Mutating a minibinder against a Tol-Pal-associated thioesterase

Our target is the Tol-Pal system-associated acyl-CoA thioesterase from Hyphomicrobiales.

Target sequence: MIGNQTSAGTPALSGGVLDGDVHVLPLRVYYEDTDFSGIVYHANYLRFFERGRTEFIRALGIDQRSLHRDEGVAFAVRSMNVEFLRPALMDDIVAVETRAGLVRGSSLGLDQTIRRGSDILTTARVTVVCVRDGRPRRLPEALRLVLAGLGDAGSTA

Starting binder sequence: EEFFSEDLEEFFERFEERLERLMEEYHRELAKAYRKGDREEILKAFAEFNKEMRRFNEAYKEEFDRIFRRDEQ

Predicted complex (target, then binder):
Amino acid sequence: MIGNQTSAGTPALSGGVLDGDVHVLPLRVYYEDTDFSGIVYHANYLRFFERGRTEFIRALGIDQRSLHRDEGVAFAVRSMNVEFLRPALMDDIVAVETRAGLVRGSSLGLDQTIRRGSDILTTARVTVVCVRDGRPRRLPEALRLVLAGLGDAGSTA
Amino acid sequence: EEFFSEDLEEFFERFEERLERLMEEYHRELAKAYRKGDREEILKAFAEFNKEMRRFNEAYKEEFDRIFRRDEQ
């Protein structure tokens, strides 16, 4: 036991938890996210959402850095409909929730919520497109299959 | 090297600049309303921002689709 544990001692970063069809990423708001009075800058909600999407995809077994390095593939946001409802404040702990929506050949819909306890602070409906060399490309097959399975589960709700 | 074509990088840069300006403007209004503790002004600030975000997203999506033409199967 001892040797194995010390050889794998690189600190782990929590990327949130995939619970059924919903990925939940807890984040703390820091002063770097806020203005002087402690109110989160609007742009930082978009960054919180992006972290949530990144960790959702990772939890599904997709390494975006490896995809780009090995296949020249990246994801680009095609649209993002955001609704701001309540402000997040310095030192809040928020949950970024992400679930898959419509899956197409080259695009993936994602429904996201930033929540503080029972309060919904911000929502987003996002469409991302898999691109290579400036052109749409079919989503990686492994990702498509997992997302299709989640989409089936989501439709029963 | 580049993740995207030069046309895409220019597109992202243009819209990022527009988005940043929009967000700074509406953040100032939200912060003012929040400092007053005025719930109606806070809701109004969000409603105005949400409207402008929808307009921004529509313009962004139109240009994105023009550059990529079609991505649907």

Every structure and outcome here is a computed prediction, not a measurement.

1. We begin by changing the binder's histidine 27 to glutamine. On the first helix, this histidine hydrogen-bonds to target Asp35 and rests against Ile39 and Tyr41. Scoring the mutation suggests essentially unchanged predicted binding, so the starting binder remains the parent, our best design so far. Glutamine keeps the Asp35 bond and adds bonds to target His42, but leaves Ile39, which binder Leu30 picks up. The polar gain may simply balance the loss of the ring.

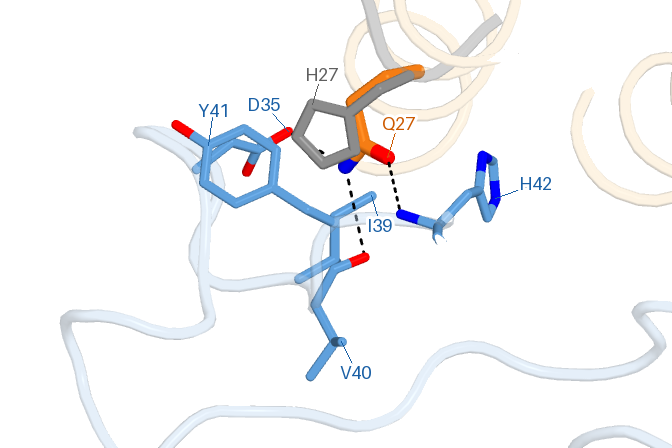
Histidine 27 to glutamine, with the old side chain gray, the new one orange, and target Asp35, Ile39, Val40, Tyr41 and His42 blue. Only one of the repeated predictions is pictured each time, with dashes for its possible hydrogen bonds; only those that persist from model to model count as bonds in the text.

2. On the second helix, we change phenylalanine 49 to tyrosine. The phenylalanine lies against target His42 and Phe84. This variant's predicted grip is about as tight as before, and the parent stays. Tyrosine touches the same residues, and its hydroxyl apparently finds nothing useful to do.

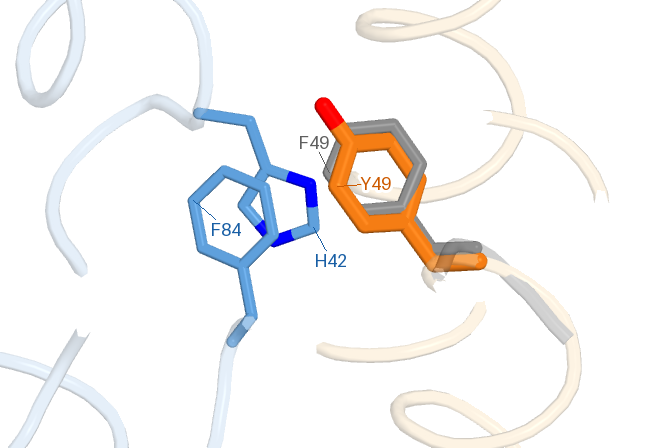
Phenylalanine 49 to tyrosine, beside target His42 and Phe84.

3. At that same spot against target His42 and Phe84, we change phenylalanine 49 to methionine. With this mutation applied, binding is predicted to be enhanced, and we have a new parent. Methionine holds on to Phe84 but, in this model, lets go of His42. A slim, flexible side chain may fit here more comfortably than either aromatic ring.

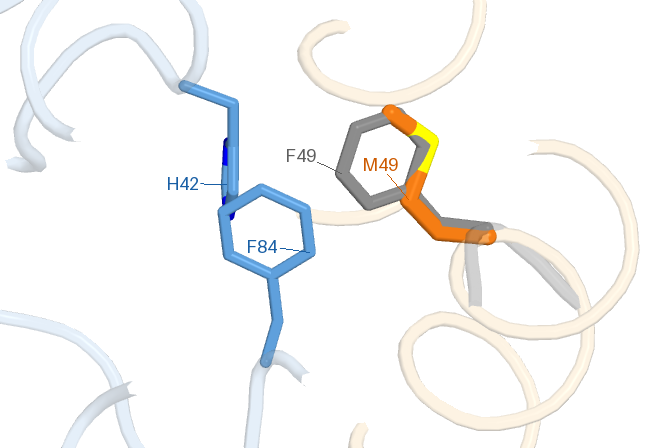
Phenylalanine 49 to methionine, beside target His42 and Phe84.

4. Now we combine tyrosine 26 to tryptophan, asparagine 50 to histidine and arginine 54 to lysine. Tyr26 has no lasting target contact. Asn50 hydrogen-bonds to target Glu83 and the Phe84 backbone, while Arg54 forms a salt bridge with Glu83. The calculation suggests much poorer binding, so we keep the parent. Trp26 stays out of contact and His50 retains the backbone bond, but Glu83 loses its hydrogen bond and its salt bridge. That is a plausible cause, although we cannot single out one mutation.

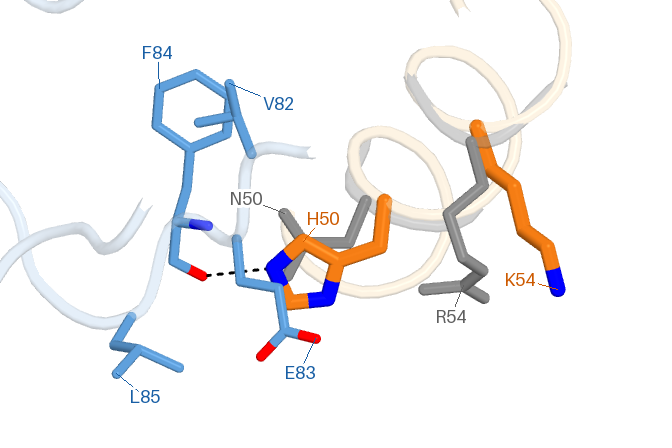
Asparagine 50 to histidine and arginine 54 to lysine, with target Val82 through Leu85.

5. We return to histidine 27 to glutamine, now with Met49 in the binder. The histidine still meets target Asp35, Ile39 and Tyr41. The variant's modelled grip is tighter than before, and it becomes the parent. Glutamine bonds to Asp35 and to the side chain and backbone of target His42, and this time also reaches the target's Val40 backbone. Perhaps Met49 lets the amide settle better against this loop. A mutation's value can depend on the rest of the binder.

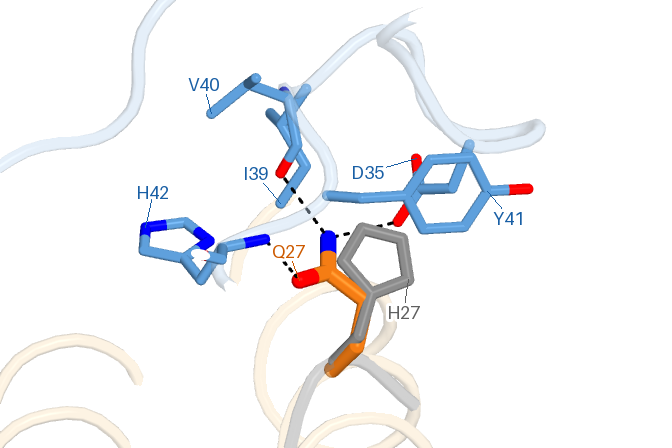
Histidine 27 to glutamine, with target Asp35 and Ile39 through His42.

6. Next come leucine 19 to threonine, arginine 35 to isoleucine and aspartate 71 to asparagine. Leu19 touches target Leu46, Arg35 touches target Ser37, and Asp71 grazes target Gly134 and Arg135. With these applied, predicted binding is roughly maintained, and the parent stays. Thr19 nearly loses Leu46, Ile35 adds target Phe36, and Asn71 hydrogen-bonds to Gly134 and Arg135, which binder Phe68 leaves. Gains and losses may cancel.

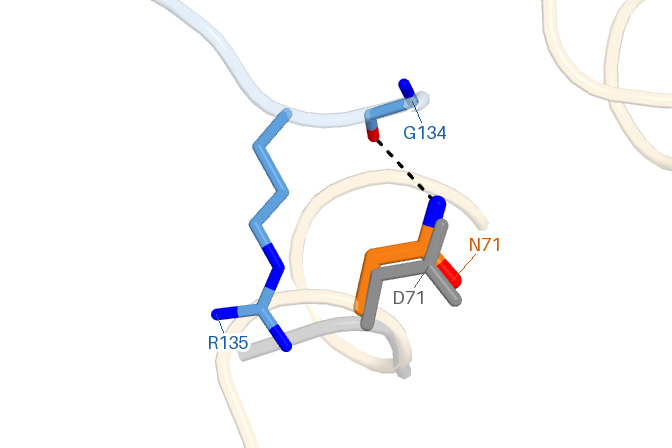
Aspartate 71 to asparagine, near target Gly134 and Arg135.

7. We try leucine 30 to alanine, alanine 31 to isoleucine and methionine 49 to phenylalanine. Leu30 covers target Ile39 and His42, Ala31 skims target Asp35, Ser37 and Ile39, and in this parent Met49 meets both His42 and Phe84 of the target. The prediction points to far poorer binding, and we keep none of them. Ala30 hardly reaches its partners, Ile31 presses on Asp35, and Phe49 keeps methionine's neighbours. Binder Gln27 also loses its bond to target Val40. Lost packing, a greasy group against a charge, and the restored ring could each contribute.

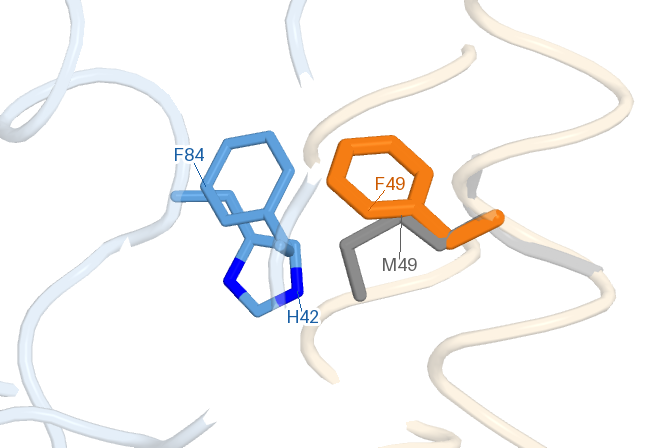
Methionine 49 to phenylalanine, beside target His42 and Phe84.

8. Further along the second helix, we change tyrosine 60 to asparagine. The tyrosine lies across Val77 and Arg78 on a target strand and hydrogen-bonds to the Val77 backbone. The variant's computed grip is far looser, so the parent stands. Asparagine makes no lasting contact, and in the binder's opening loop Phe3 loses target His68 while Phe4 loses target Ala74 and Ala76. Tyrosine's reach probably helps seat this whole end of the binder.

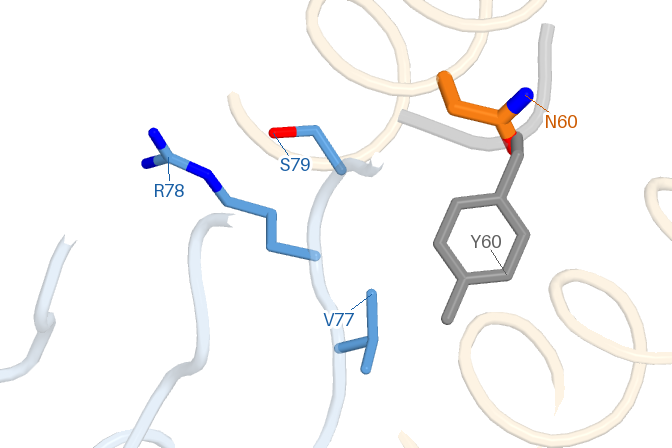
Tyrosine 60 to asparagine, with target Val77, Arg78 and Ser79.

9. This design combines phenylalanine 3 to valine, phenylalanine 46 to asparagine and phenylalanine 68 to tyrosine. Phe3 touches target His68 and Ala74, Phe46 spans target His42 and Phe84 through Pro87, and Phe68 covers target Val131 and Gly134 through Pro136. Binding is expected to be reduced, and the parent stays. Val3 gains contacts, including a backbone bond to target Gly134, and Tyr68 shifts to bond with target Ser106. Asn46, however, trades broad packing for a bond to the target's Leu85 backbone. That may be the costly exchange, though it is not tested alone.

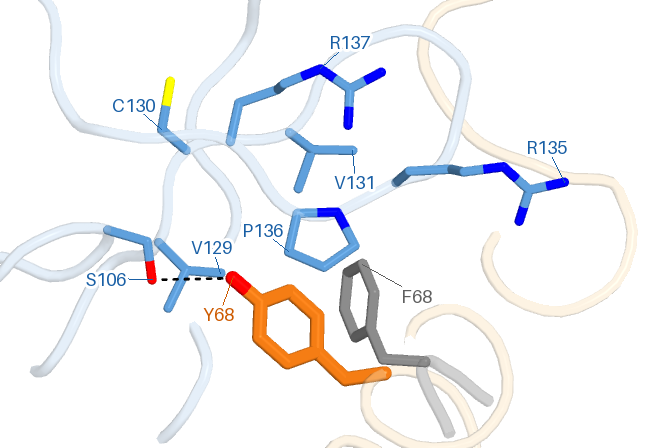
Phenylalanine 68 to tyrosine, with target residues including Ser106, Val129, Val131 and Pro136.

10. We change tyrosine 60 to aspartate, replacing the ring on target Val77 and Arg78. Scoring it suggests much poorer predicted binding, and we keep the parent. You might expect a salt bridge to Arg78, but aspartate only brushes it. Binder Phe3 and Phe4 again lose contacts, and binder Glu16 ends up near the like-charged target Glu50. A complementary charge seems no substitute for the ring and its hydroxyl.

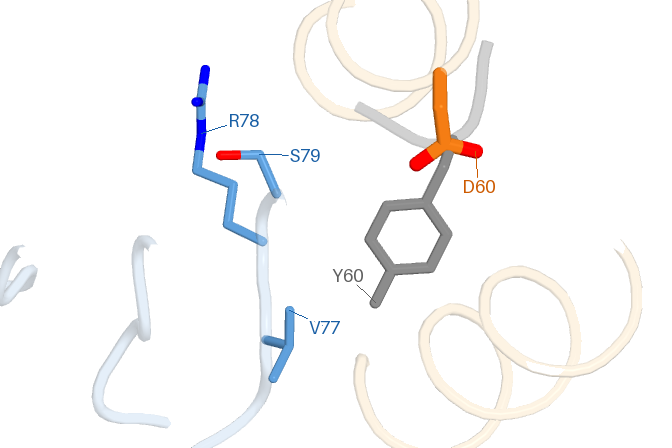
Tyrosine 60 to aspartate, with target Val77, Arg78 and Ser79.

11. On the first helix, we change glutamate 20 to methionine. The glutamate has no consistent partner on the target. The predicted grip is neither appreciably tighter nor looser, so the parent stays. Methionine reaches target Ala43, a contact perhaps too small to matter.

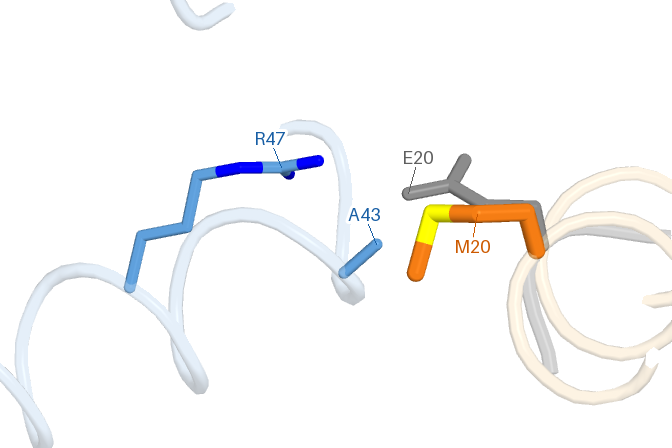
Glutamate 20 to methionine, near target Ala43 and Arg47.

12. Next is aspartate 71 to glutamine, where the aspartate just grazes target Gly134 and Arg135. With this applied, modelled binding is about maintained, and the parent is unchanged. Glutamine touches that loop just as lightly, which suggests that the charge here matters little.

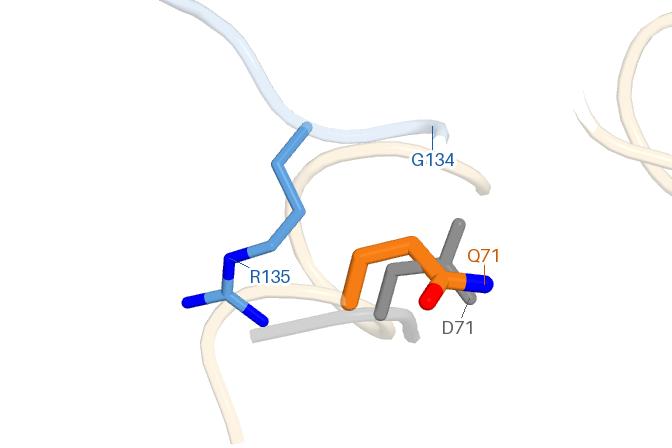
Aspartate 71 to glutamine, near target Gly134 and Arg135.

13. We change tyrosine 60 to alanine, again at the contact with target Val77 and Arg78. The calculation suggests poorer binding, and the parent stays. Alanine makes no stable contact, and binder Phe3 and Phe4 lose the same partners as with asparagine and aspartate. Binder Phe12 moves onto target Ala76 and Val77, apparently without compensating. Since a small nonpolar residue also falls short, the shared problem is probably the missing tyrosine more than added polarity.

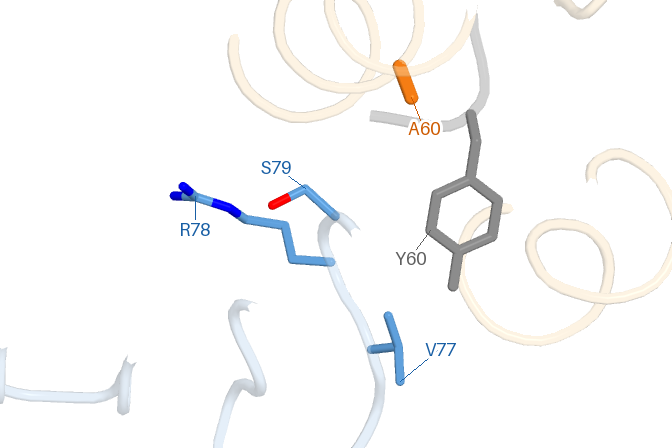
Tyrosine 60 to alanine, with target Val77, Arg78 and Ser79.

14. Near the binder's end, we change glutamate 72 to proline. The glutamate makes no lasting target contact. The variant's expected grip is much as before, and we keep the parent. Proline stays off the target too, and although it disrupts helices, there is probably little left to disrupt here.

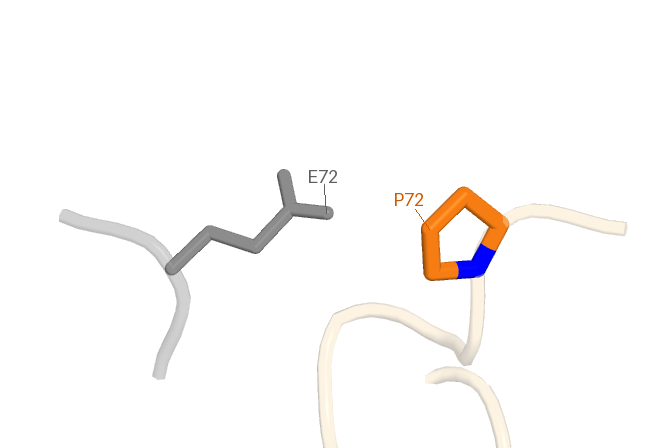
Glutamate 72 to proline, with the old binder overlaid on the new pose and no target residue near enough to draw.

15. We combine tyrosine 34 to histidine, arginine 39 to glutamate and phenylalanine 46 to tyrosine. Tyr34 touches target Ile39, Pro87 and Leu89, binder Arg39 has no regular target partner, and Phe46 spans target His42 and Phe84 through Pro87. With these applied, predicted binding is enhanced, and all three pass into the new parent. His34 sits on target Ser37 and Ile39, while Glu39 remains out of contact. Tyr46 keeps the ring's packing and adds a hydrogen bond to His42. That is an appealing explanation, but no design separates it from the other mutations.

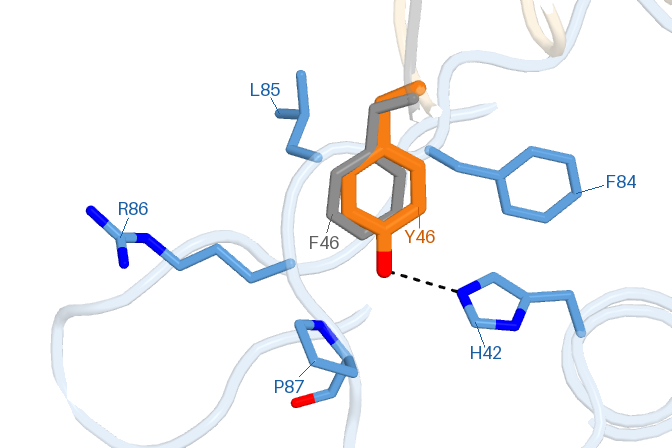
Phenylalanine 46 to tyrosine, with target His42 and Phe84 through Pro87.

16. We try phenylalanine 3 to isoleucine, leucine 30 to valine and tyrosine 60 to asparagine. Phe3 touches target His68, Leu30 touches target His42, and Tyr60 holds target Val77 and Arg78. Scoring suggests poorer predicted binding, so the parent stands. Ile3 adds target Gly72, Ala74 and a backbone bond to Gly134, and Val30 adds target Ile39. But Asn60 scarcely reaches Arg78, and binder Asn57 loses its packing against target Ser79 and Met80. Given the single mutations at position 60, losing tyrosine is the likeliest cause.

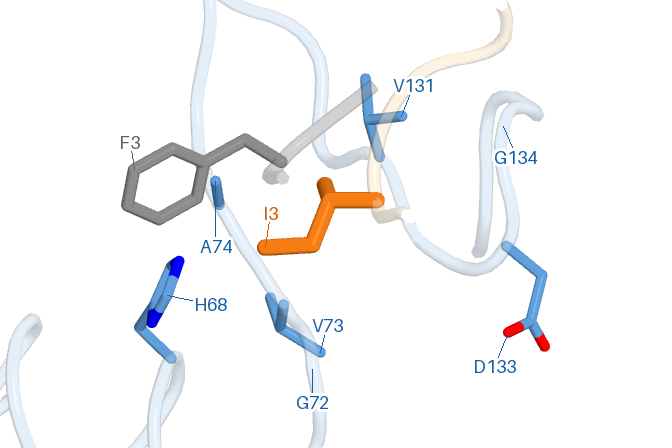
Phenylalanine 3 to isoleucine, with the old binder overlaid on the new pose, near target residues including His68, Gly72, Ala74 and Gly134.

17. We change lysine 61 to alanine. The lysine lies against target Arg78 and Ser79. The variant's computed grip is about the same, and the parent stays. Alanine only skims those residues. Losing the packing may be offset by removing a positive charge beside the arginine.

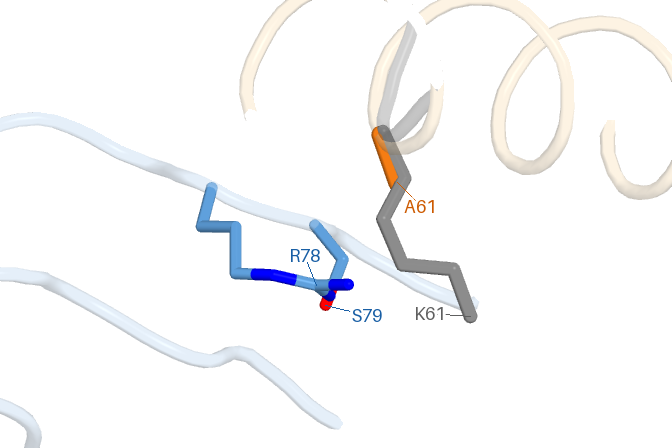
Lysine 61 to alanine, near target Arg78 and Ser79.

The best design overall is number 15, with a confidently modelled interface and far better predicted binding than the start. It carries histidine 27 to glutamine, tyrosine 34 to histidine, arginine 39 to glutamate, phenylalanine 46 to tyrosine and phenylalanine 49 to methionine.

Final binder sequence: EEFFSEDLEEFFERFEERLERLMEEYQRELAKAHRKGDEEEILKAYAEMNKEMRRFNEAYKEEFDRIFRRDEQ

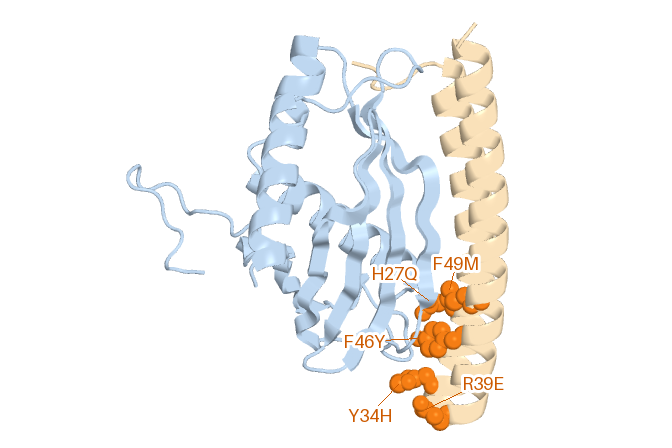
The final complex, with the target pale blue, the binder pale orange, and side chains that differ from the start as orange spheres.

So what does this target want? Most clearly, the predictions favor tyrosine at binder position 60, covering target Val77 and Arg78 and bonding to the strand's backbone. Around target His42 and Phe84, they favor flexible methionine over a ring at binder position 49 and, with that in place, glutamine at 27 to bond with the neighbouring target loop.

The combined mutations point, less certainly, to an aromatic ring at binder position 46, preferably tyrosine, to leucine at 30, and to keeping Asn50 and Arg54 as partners for target Glu83. Binder Phe4, Phe64 and Phe68 cover the target's nonpolar patch around Ala76, Val129 and Val131, and binder Asp65 pairs with target Arg78, though none is tested alone.

The mutations tried at binder positions 20, 61, 71 and 72 make little predicted difference. What the predictions warn against is shortening the broadly packed side chains, Tyr60 above all, even when new contacts appear elsewhere.